Substitutions in a minibinder against a GntR family transcriptional regulator

The target is a GntR family transcriptional regulator, modelled with this sequence: MNTTTDGTASGVGKRTRAAEPREPKHETLRRALLDLVEGAAPHDPLPSERDLMARYDVSRVTVRRAIERLSQEGHVYRVQGSGTFVAERETISKSLHLTSFSEDIRARRMTPAGRLLLMERVPADVVNARDLFVEPGTPLIHLERLRTADGEPMCLENVWLPEALLPGLLDQGEPASLYTLLERAGAAPESAQQTVRATLVDAAQAALLNVPPQFPALYVERVTRDARGRAVERAVSLYRADRYDFTFTITRERRP

The starting binder has this sequence: GKKERKLRKLKNEIEYLQEVIAALKRQLAAVGDGDDRDELRRRIKANQDWLQKNQRAYAAIAAQ

Predicted starting complex, target first:
Amino acid sequence: MNTTTDGTASGVGKRTRAAEPREPKHETLRRALLDLVEGAAPHDPLPSERDLMARYDVSRVTVRRAIERLSQEGHVYRVQGSGTFVAERETISKSLHLTSFSEDIRARRMTPAGRLLLMERVPADVVNARDLFVEPGTPLIHLERLRTADGEPMCLENVWLPEALLPGLLDQGEPASLYTLLERAGAAPESAQQTVRATLVDAAQAALLNVPPQFPALYVERVTRDARGRAVERAVSLYRADRYDFTFTITRERRP
Amino acid sequence: GKKERKLRKLKNEIEYLQEVIAALKRQLAAVGDGDDRDELRRRIKANQDWLQKNQRAYAAIAAQ
Repeated sequence: MNTTTDGTASGVGKRTRAAEPREPKHETLRRALLDLVEGAAPHDPLPSERDLMARYDVSRVTVRRAIERLSQEGHVYRVQGSGTFVAERETISKSLHLTSFSEDIRARRMTPAGRLLLMERVPADVVNARDLFVEPGTPLIHLERLRTADGEPMCLENVWLPEALLPGLLDQGEPASLYTLLERAGAAPESAQQTVRATLVDAAQAALLNVPPQFPALYVERVTRDARGRAVERAVSLYRADRYDFTFTITRERRP
Repeated sequence: GKKERKLRKLKNEIEYLQEVIAALKRQLAAVGDGDDRDELRRRIKANQDWLQKNQRAYAAIAAQ
């Protein structure tokens, strides 16, 4: 039920004339909040929902829709129990080329690094079996790494690959370059299919990334294939949304 | 399970951060009243804050 004082009452009985085009209240508010965000520092809090309702004379539903729109657009993020905050826009952009984290960071003249959080053998679950084209239960090597740039955390990287592709990897410990090992094994990465979506990090992910709980992240899934089309690696990476974006040039098709 | 893997990852990071902080404290003790002391103190504080986030997450998950 609407907990605001007004919303539903104002709409009844006023529609006696032809409708005129009007911008929804939440879009008008969204633009006003964008101006506020542009003048703020990253991670500054926005006024509370109650303050915004009073300041702009709008319902709670209107405020929530405007904030949700800004969040979807990457301008703000929510922290449960703490409020809404301005998103940071210093980002490291990924291109359409198959590049490593280290390559992206070096292109920005920063020092890439990382540390191993987890390395273990796991049986292929349904998702990994589907994406790697192996039977469920097939032994996979799972690596999780915290990737950094100039000592600052950027990404939690999870990788799964069939153990059969790199026998003995688990005994060797963290490889200096997984791509190099795959190349030596005749499974050189050639192409990848990648999907990017928004998510919020859980408590463990937030702590590892040194960000507030429920911080926005880019959830990136990648399935990498060799020249023969064989899936050699599945990766799921969480990039801090305030430090990474994906930028590429799109052209309009020429008309005949 | 998933809980056990989360706790193991946090424990590994906690141990790493404790080692980093210990090394920075040894450096601070070895540097006299020189120019590097303020930078070392800032680095220690930043890593202590990061450690605390991991310790809180560990405790919260362990209590589930």

All structures and outcomes here are computed predictions, and none has been tested in the laboratory.

1. Glu13 sits on the first helix of the starting binder, which cannot be placed reliably on the target. Is Glu13 to Arg a substitution I'd regret ordering? Probably, since predicted binding gets worse, and the starting sequence remains the working design. The variant's placement is also uncertain, so no contacts explain the difference.

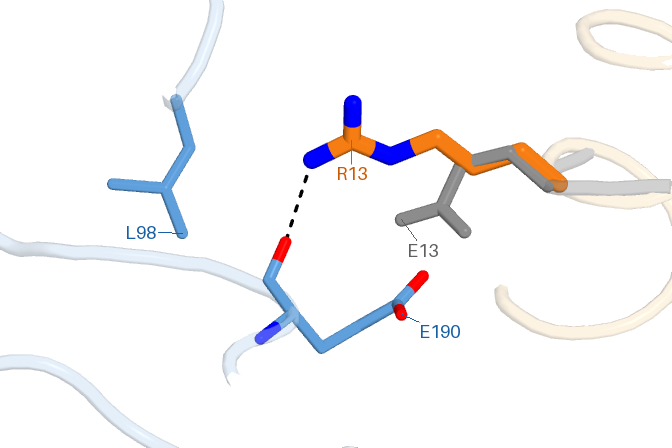
Binder Glu13 to Arg, with the old binder laid onto the new pose, shows the old side chain in gray, the new one in orange, and target Leu98 and Glu190 in blue. Only one of the repeated predictions is pictured each time, with dashes for its possible hydrogen bonds; the text follows the consensus of the predictions, so the two can differ.

2. At the same position, would a Glu13 to Thr variant be preferred over the working design for engaging the target? Yes, it is predicted to bind far better, and it becomes the working design. The binder now takes a definite position, with Thr13 resting against target Leu208. A short, uncharged side chain probably suits this hydrophobic neighbor better than long, charged Glu or Arg.

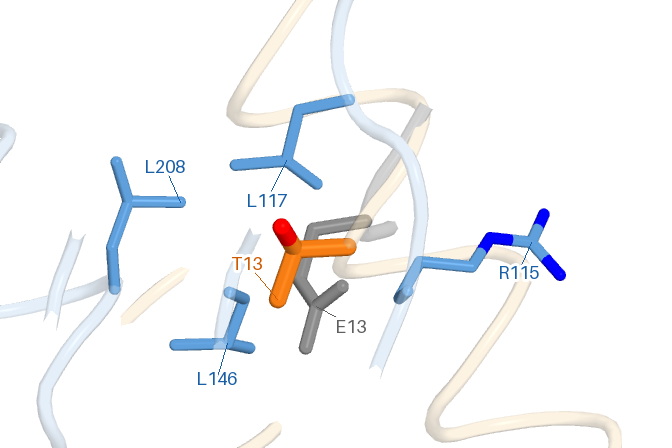
Binder Glu13 to Thr is shown with target Arg115, Leu117, Leu146 and Leu208.

3. Binder Glu15, on the first helix, only grazes target Arg115. Is Glu15 to His good or bad news for binding? It is very bad news in the prediction, so Glu15 stays. The variant has no dependable placement. Although the original contact is light, the attraction between the acid and the positively charged arginine may matter, and a mostly neutral histidine would not supply it.

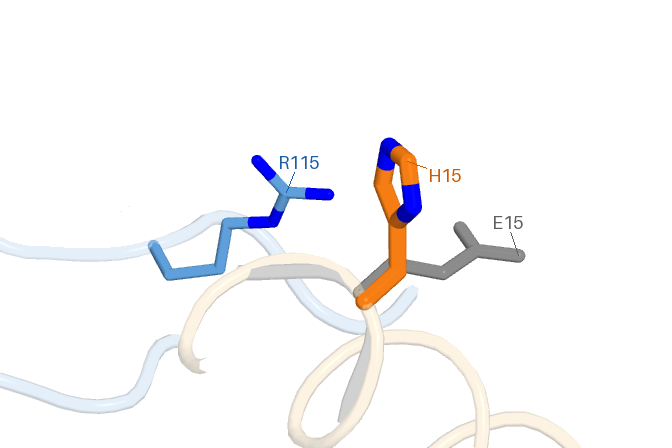
Binder Glu15 to His is laid onto the earlier design's pose beside target Arg115.

4. Binder Arg8, on the first helix, lies against target Leu118 and forms a salt bridge with Glu120. Imagine a version differing only by Arg8 to Glu: how would its affinity compare? Predicted affinity is far lower, and Arg8 is kept. Glu8 makes no lasting target contact, and hydrogen bonds disappear from binder Arg5 to target His142 and from binder Asn12 to target Arg115 and the Leu116 backbone. Repulsion from Glu120 probably loosens this whole stretch of helix.

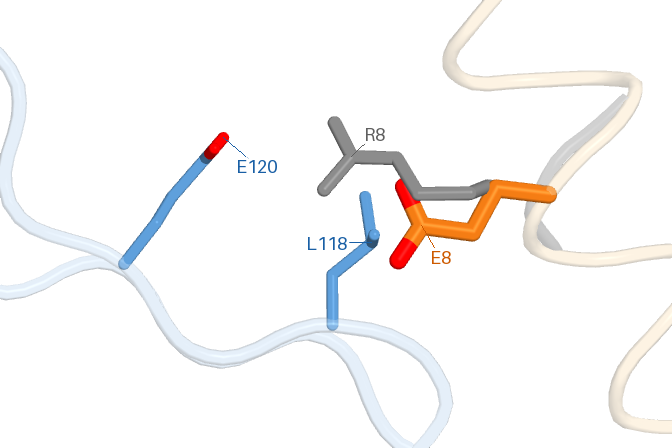
Binder Arg8 to Glu is shown with target Leu118 and Glu120.

5. Binder Tyr16, on the first helix, leans on target Arg115. If Tyr16 to Glu went into the binder, would the complex be more or less stable? It is predicted to be far less stable, so the working design is unchanged. No trustworthy arrangement emerges for the variant. An acid could in principle pair with arginine, but this position seems to need the broad surface of a ring.

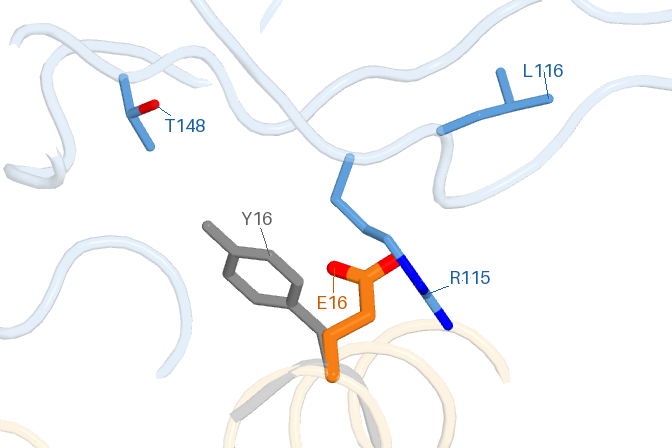
Binder Tyr16 to Glu is laid onto the earlier design's pose with target Arg115, Leu116 and Thr148.

6. Would I regret ordering Tyr16 to Met, which replaces the same ring beside target Arg115? Very likely, because predicted binding is far worse, and Tyr16 stays. Again the binder cannot be positioned with confidence. Hydrophobic character alone appears insufficient, perhaps because flexible methionine lacks the flat face that an aromatic ring offers to arginine.

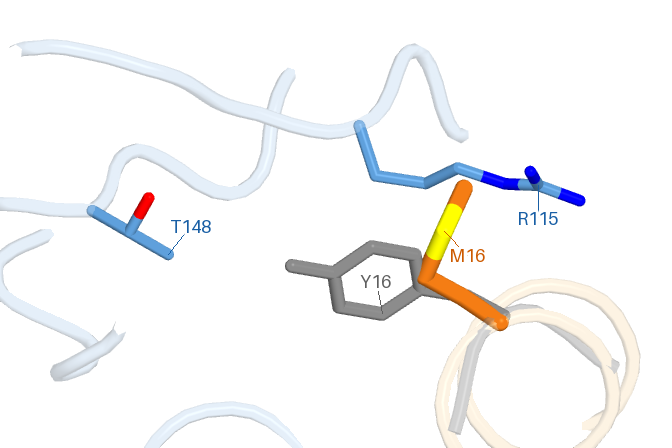
Binder Tyr16 to Met is laid onto the earlier design's pose with target Arg115 and Thr148.

7. Binder Arg43, on the second helix, has no consistent contact with the target. Would an Arg43 to Lys variant be preferred over the working design? Yes, it is predicted to bind better, and the substitution is carried forward. Lys43 makes no regular target contact either, and the hydrogen bond from binder Arg5 to target His142 is lost. The contacts do not explain this gain.

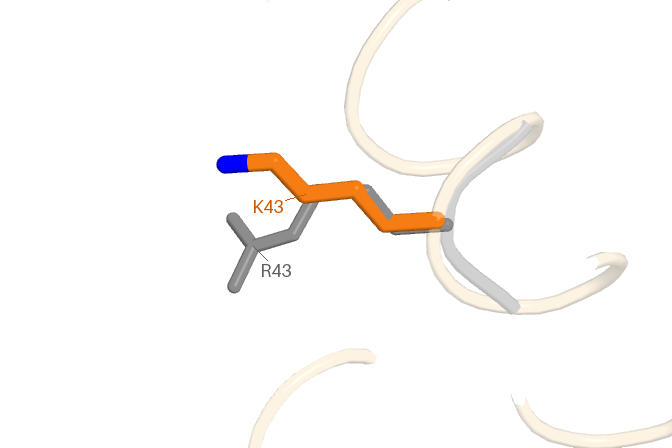
Binder Arg43 to Lys is shown with no target residue close enough to draw.

8. Binder Ala57, on the second helix, brushes target Ala203 and Ala207. What kind of news is Ala57 to Lys for binding? Bad news: modelled binding is far worse, and Ala57 is retained. The variant has no well-defined position on the target. A long, charged side chain may be hard to accommodate so close to the small, nonpolar residues of this target helix.

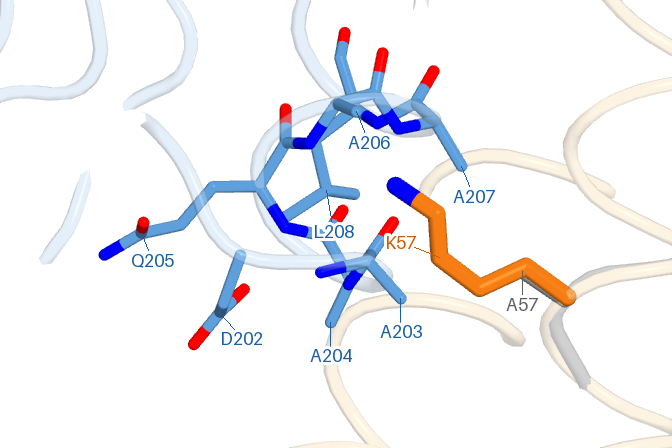
Binder Ala57 to Lys is laid onto the earlier design's pose beside target residues Asp202 through Leu208.

9. Binder Thr13 rests against target Leu208. How would affinity compare in a version differing only by Thr13 to Ala? Predicted affinity is higher, and this becomes the working design. Ala13 only skims target Leu117 and Leu208, but binder Tyr16 gains packing against target Leu146, as does binder Trp50 against Leu208. Binder Asn12 loses its hydrogen bond to target Arg115, and binder Lys53 its packing against target Asn210. The smaller residue probably lets the aromatic side chains settle closer.

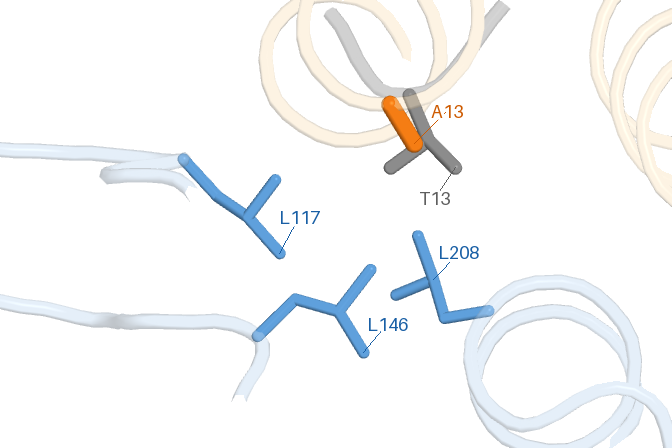
Binder Thr13 to Ala is shown with target Leu117, Leu146 and Leu208.

10. Binder Asn54, on the second helix, sits against target Ala207 and hydrogen bonds to its backbone. With Asn54 to Leu, would the complex be more or less stable? It is predicted to be about equally stable, so Asn54 stays. Leu54 packs against target Ala207 and Leu208, while binder Trp50 loses its packing and backbone hydrogen bond with Leu208. The added nonpolar contact may roughly offset the lost interactions.

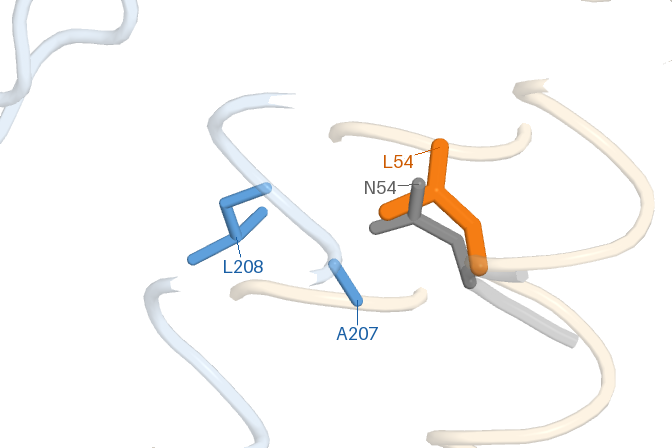
Binder Asn54 to Leu is shown with target Ala207 and Leu208.

11. Binder Ala13 lightly contacts target Leu117 and Leu208. Is Ala13 to Gln an order I'd regret? Probably, as predicted binding gets worse, and Ala13 is kept. Gln13 packs against target Leu208 and hydrogen bonds to its backbone and to Arg115. Binder Leu10 and Ile61 also reach target Ala204, and binder Asn12 trades its hydrogen bond with the target Leu117 backbone for one with Arg115. However, binder Lys9 and Tyr16 lose packing against target Leu118 and Leu146, respectively. The longer side chain seems to shift the helix into a poorer fit despite the new contacts.

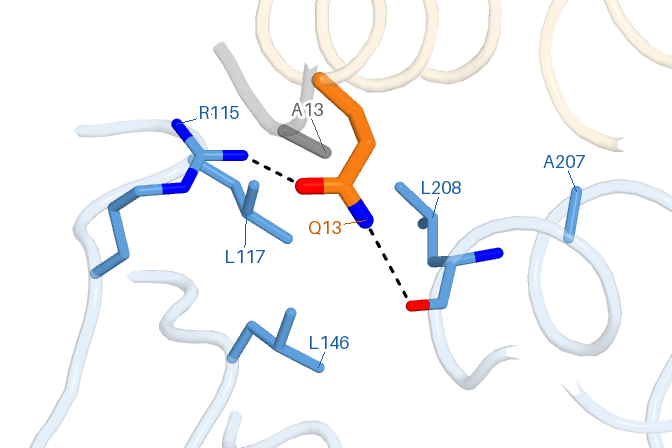
Binder Ala13 to Gln is shown with target Arg115, Leu117, Leu146, Ala207 and Leu208.

12. Binder Tyr16 now lies across target Gly114, Arg115 and Leu146. Would Tyr16 to Trp be preferred for engaging the target? No, neither version is predicted to bind clearly better, and Tyr16 remains. Trp16 keeps the packing with Arg115 and Leu146, though not Gly114. Binder Leu10 meets target Ala204, and binder Asn12 gains hydrogen bonds to target Arg115 and the Leu116 backbone. Set beside Glu and Met, this suggests that an aromatic ring is the important feature.

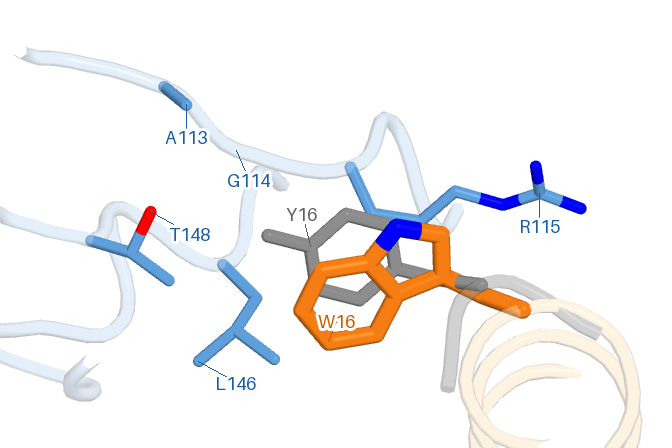
Binder Tyr16 to Trp is shown with target Ala113, Gly114, Arg115, Leu146 and Thr148.

13. Binder Asn54 still touches target Ala207 and hydrogen bonds to its backbone. Is Asn54 to Asp welcome or unwelcome news for binding? Unwelcome, since predicted binding is far worse, and Asn54 is retained. The variant's position is too uncertain to assign contacts. Aspartate cannot donate a hydrogen bond to a backbone carbonyl, but neither can the tolerated leucine, so the likelier problem is a negative charge against a carbonyl in nonpolar surroundings.

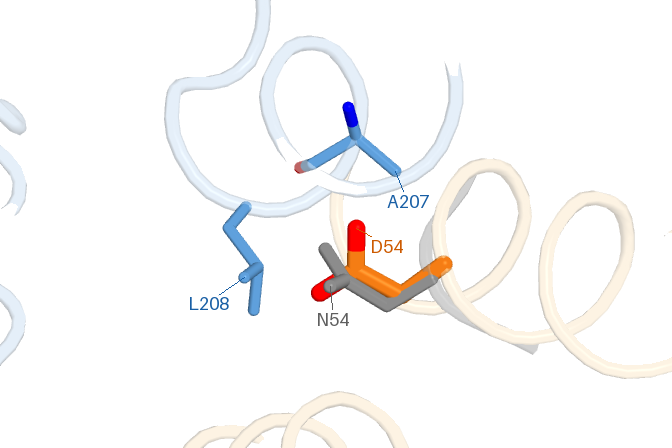
Binder Asn54 to Asp is shown with target Ala207 and Leu208.

14. Binder Lys53, on the second helix, hydrogen bonds to target Asn210. Suppose the only change is Lys53 to Leu: how would affinity compare? Computed affinity is lower, so the working design keeps Lys53. Leu53 lies against target Ala207 and Asn210 but cannot make the hydrogen bond. A polar partner apparently suits this target loop better than extra packing does.

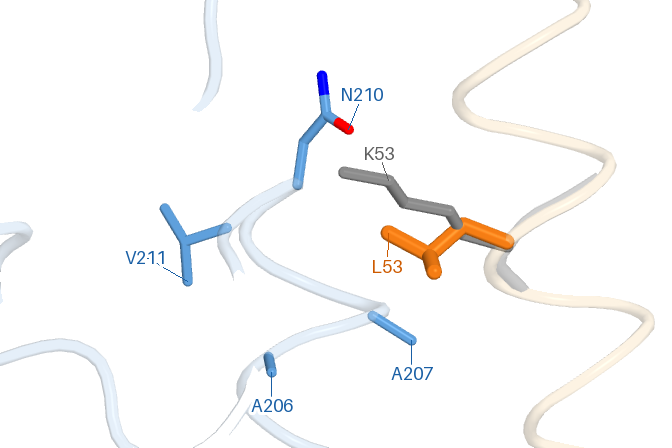
Binder Lys53 to Leu is shown with target Ala206, Ala207, Asn210 and Val211.

15. Binder Asn12, on the first helix, contacts target Leu117 and hydrogen bonds to its backbone. Would Asn12 to Val make the complex more or less stable? Predicted stability is about the same, and Asn12 stays. Val12 packs against target Arg115 and Leu117. Binder Leu10 and Ile61 gain contact with target Ala204, while binder Lys9 loses its packing against target Leu118. Nonpolar contact seems able to stand in for the hydrogen bond here.

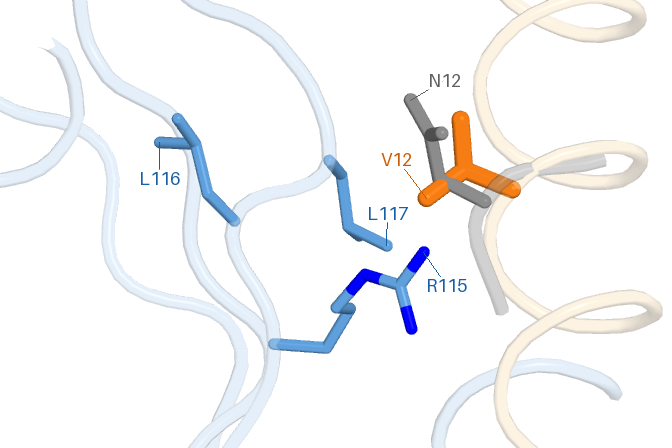
Binder Asn12 to Val is shown with target Arg115, Leu116 and Leu117.

16. Binder Lys9, on the first helix, runs along target Leu117, Leu118 and Glu144, forming a salt bridge with that glutamate. Would I regret ordering Lys9 to Phe? Very likely, because predicted binding is far worse, and Lys9 is kept. No reliable placement is found for the variant. Lysine probably fits because its flexible hydrocarbon stem covers the leucines while its charged tip reaches the acid, a combination phenylalanine cannot offer.

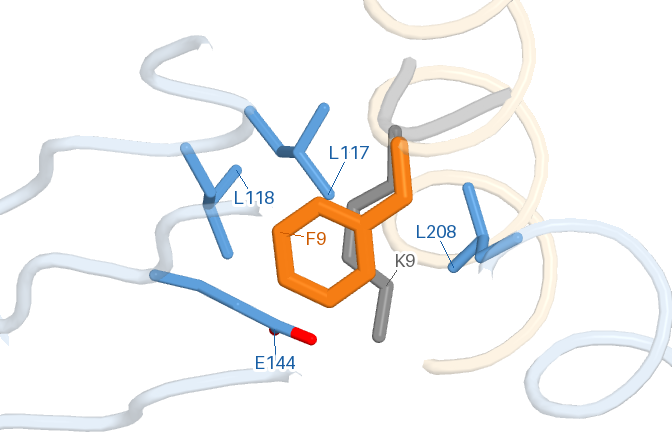
Binder Lys9 to Phe is laid onto the earlier design's pose with target Leu117, Leu118, Glu144 and Leu208.

The best design of the series is the one from trial 9, which differs from the start by Glu13 to Ala and Arg43 to Lys. It is predicted to bind far better than the start, with a confidently modelled interface.

Its sequence is: GKKERKLRKLKNAIEYLQEVIAALKRQLAAVGDGDDRDELRRKIKANQDWLQKNQRAYAAIAAQ

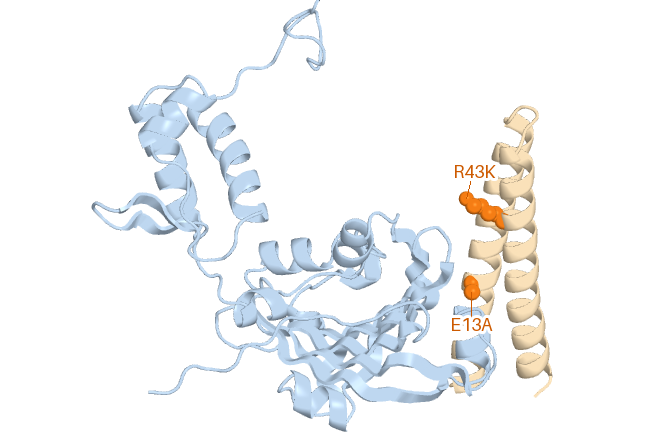
The whole final complex shows the target in pale blue and the binder in pale orange, with the substituted side chains Ala13 and Lys43 as orange spheres.

What does this target want from a binder? Along the first helix, the predictions favor charges that complement the target's strands. Binder Arg5 and Arg8 pair with target Glu120, binder Lys9 with target Glu144, and binder Glu15 and Glu19 with target Arg115. The replacements tried at positions 8, 9 and 15 are all very costly, while 5 and 19 are untested. Binder position 16 favors an aromatic ring against target Arg115 and Leu146, position 12 accepts Asn or Val, and position 13 does best small and uncharged, with Ala ahead of Thr.

On the second helix, binder Trp50, also untested, covers target Leu146, Pro153, Leu208 and Asn210. The predictions favor hydrogen-bonding Lys over Leu at binder position 53, neutral Asn or Leu at 54, and Ala over Lys at 57. They also prefer Lys to Arg at 43, for no evident reason. They argue against stripping the matched charges, removing the ring at 16, putting a long side chain at 13, or adding charge at 54 or 57, where the binder meets the target's nonpolar helix around Ala207.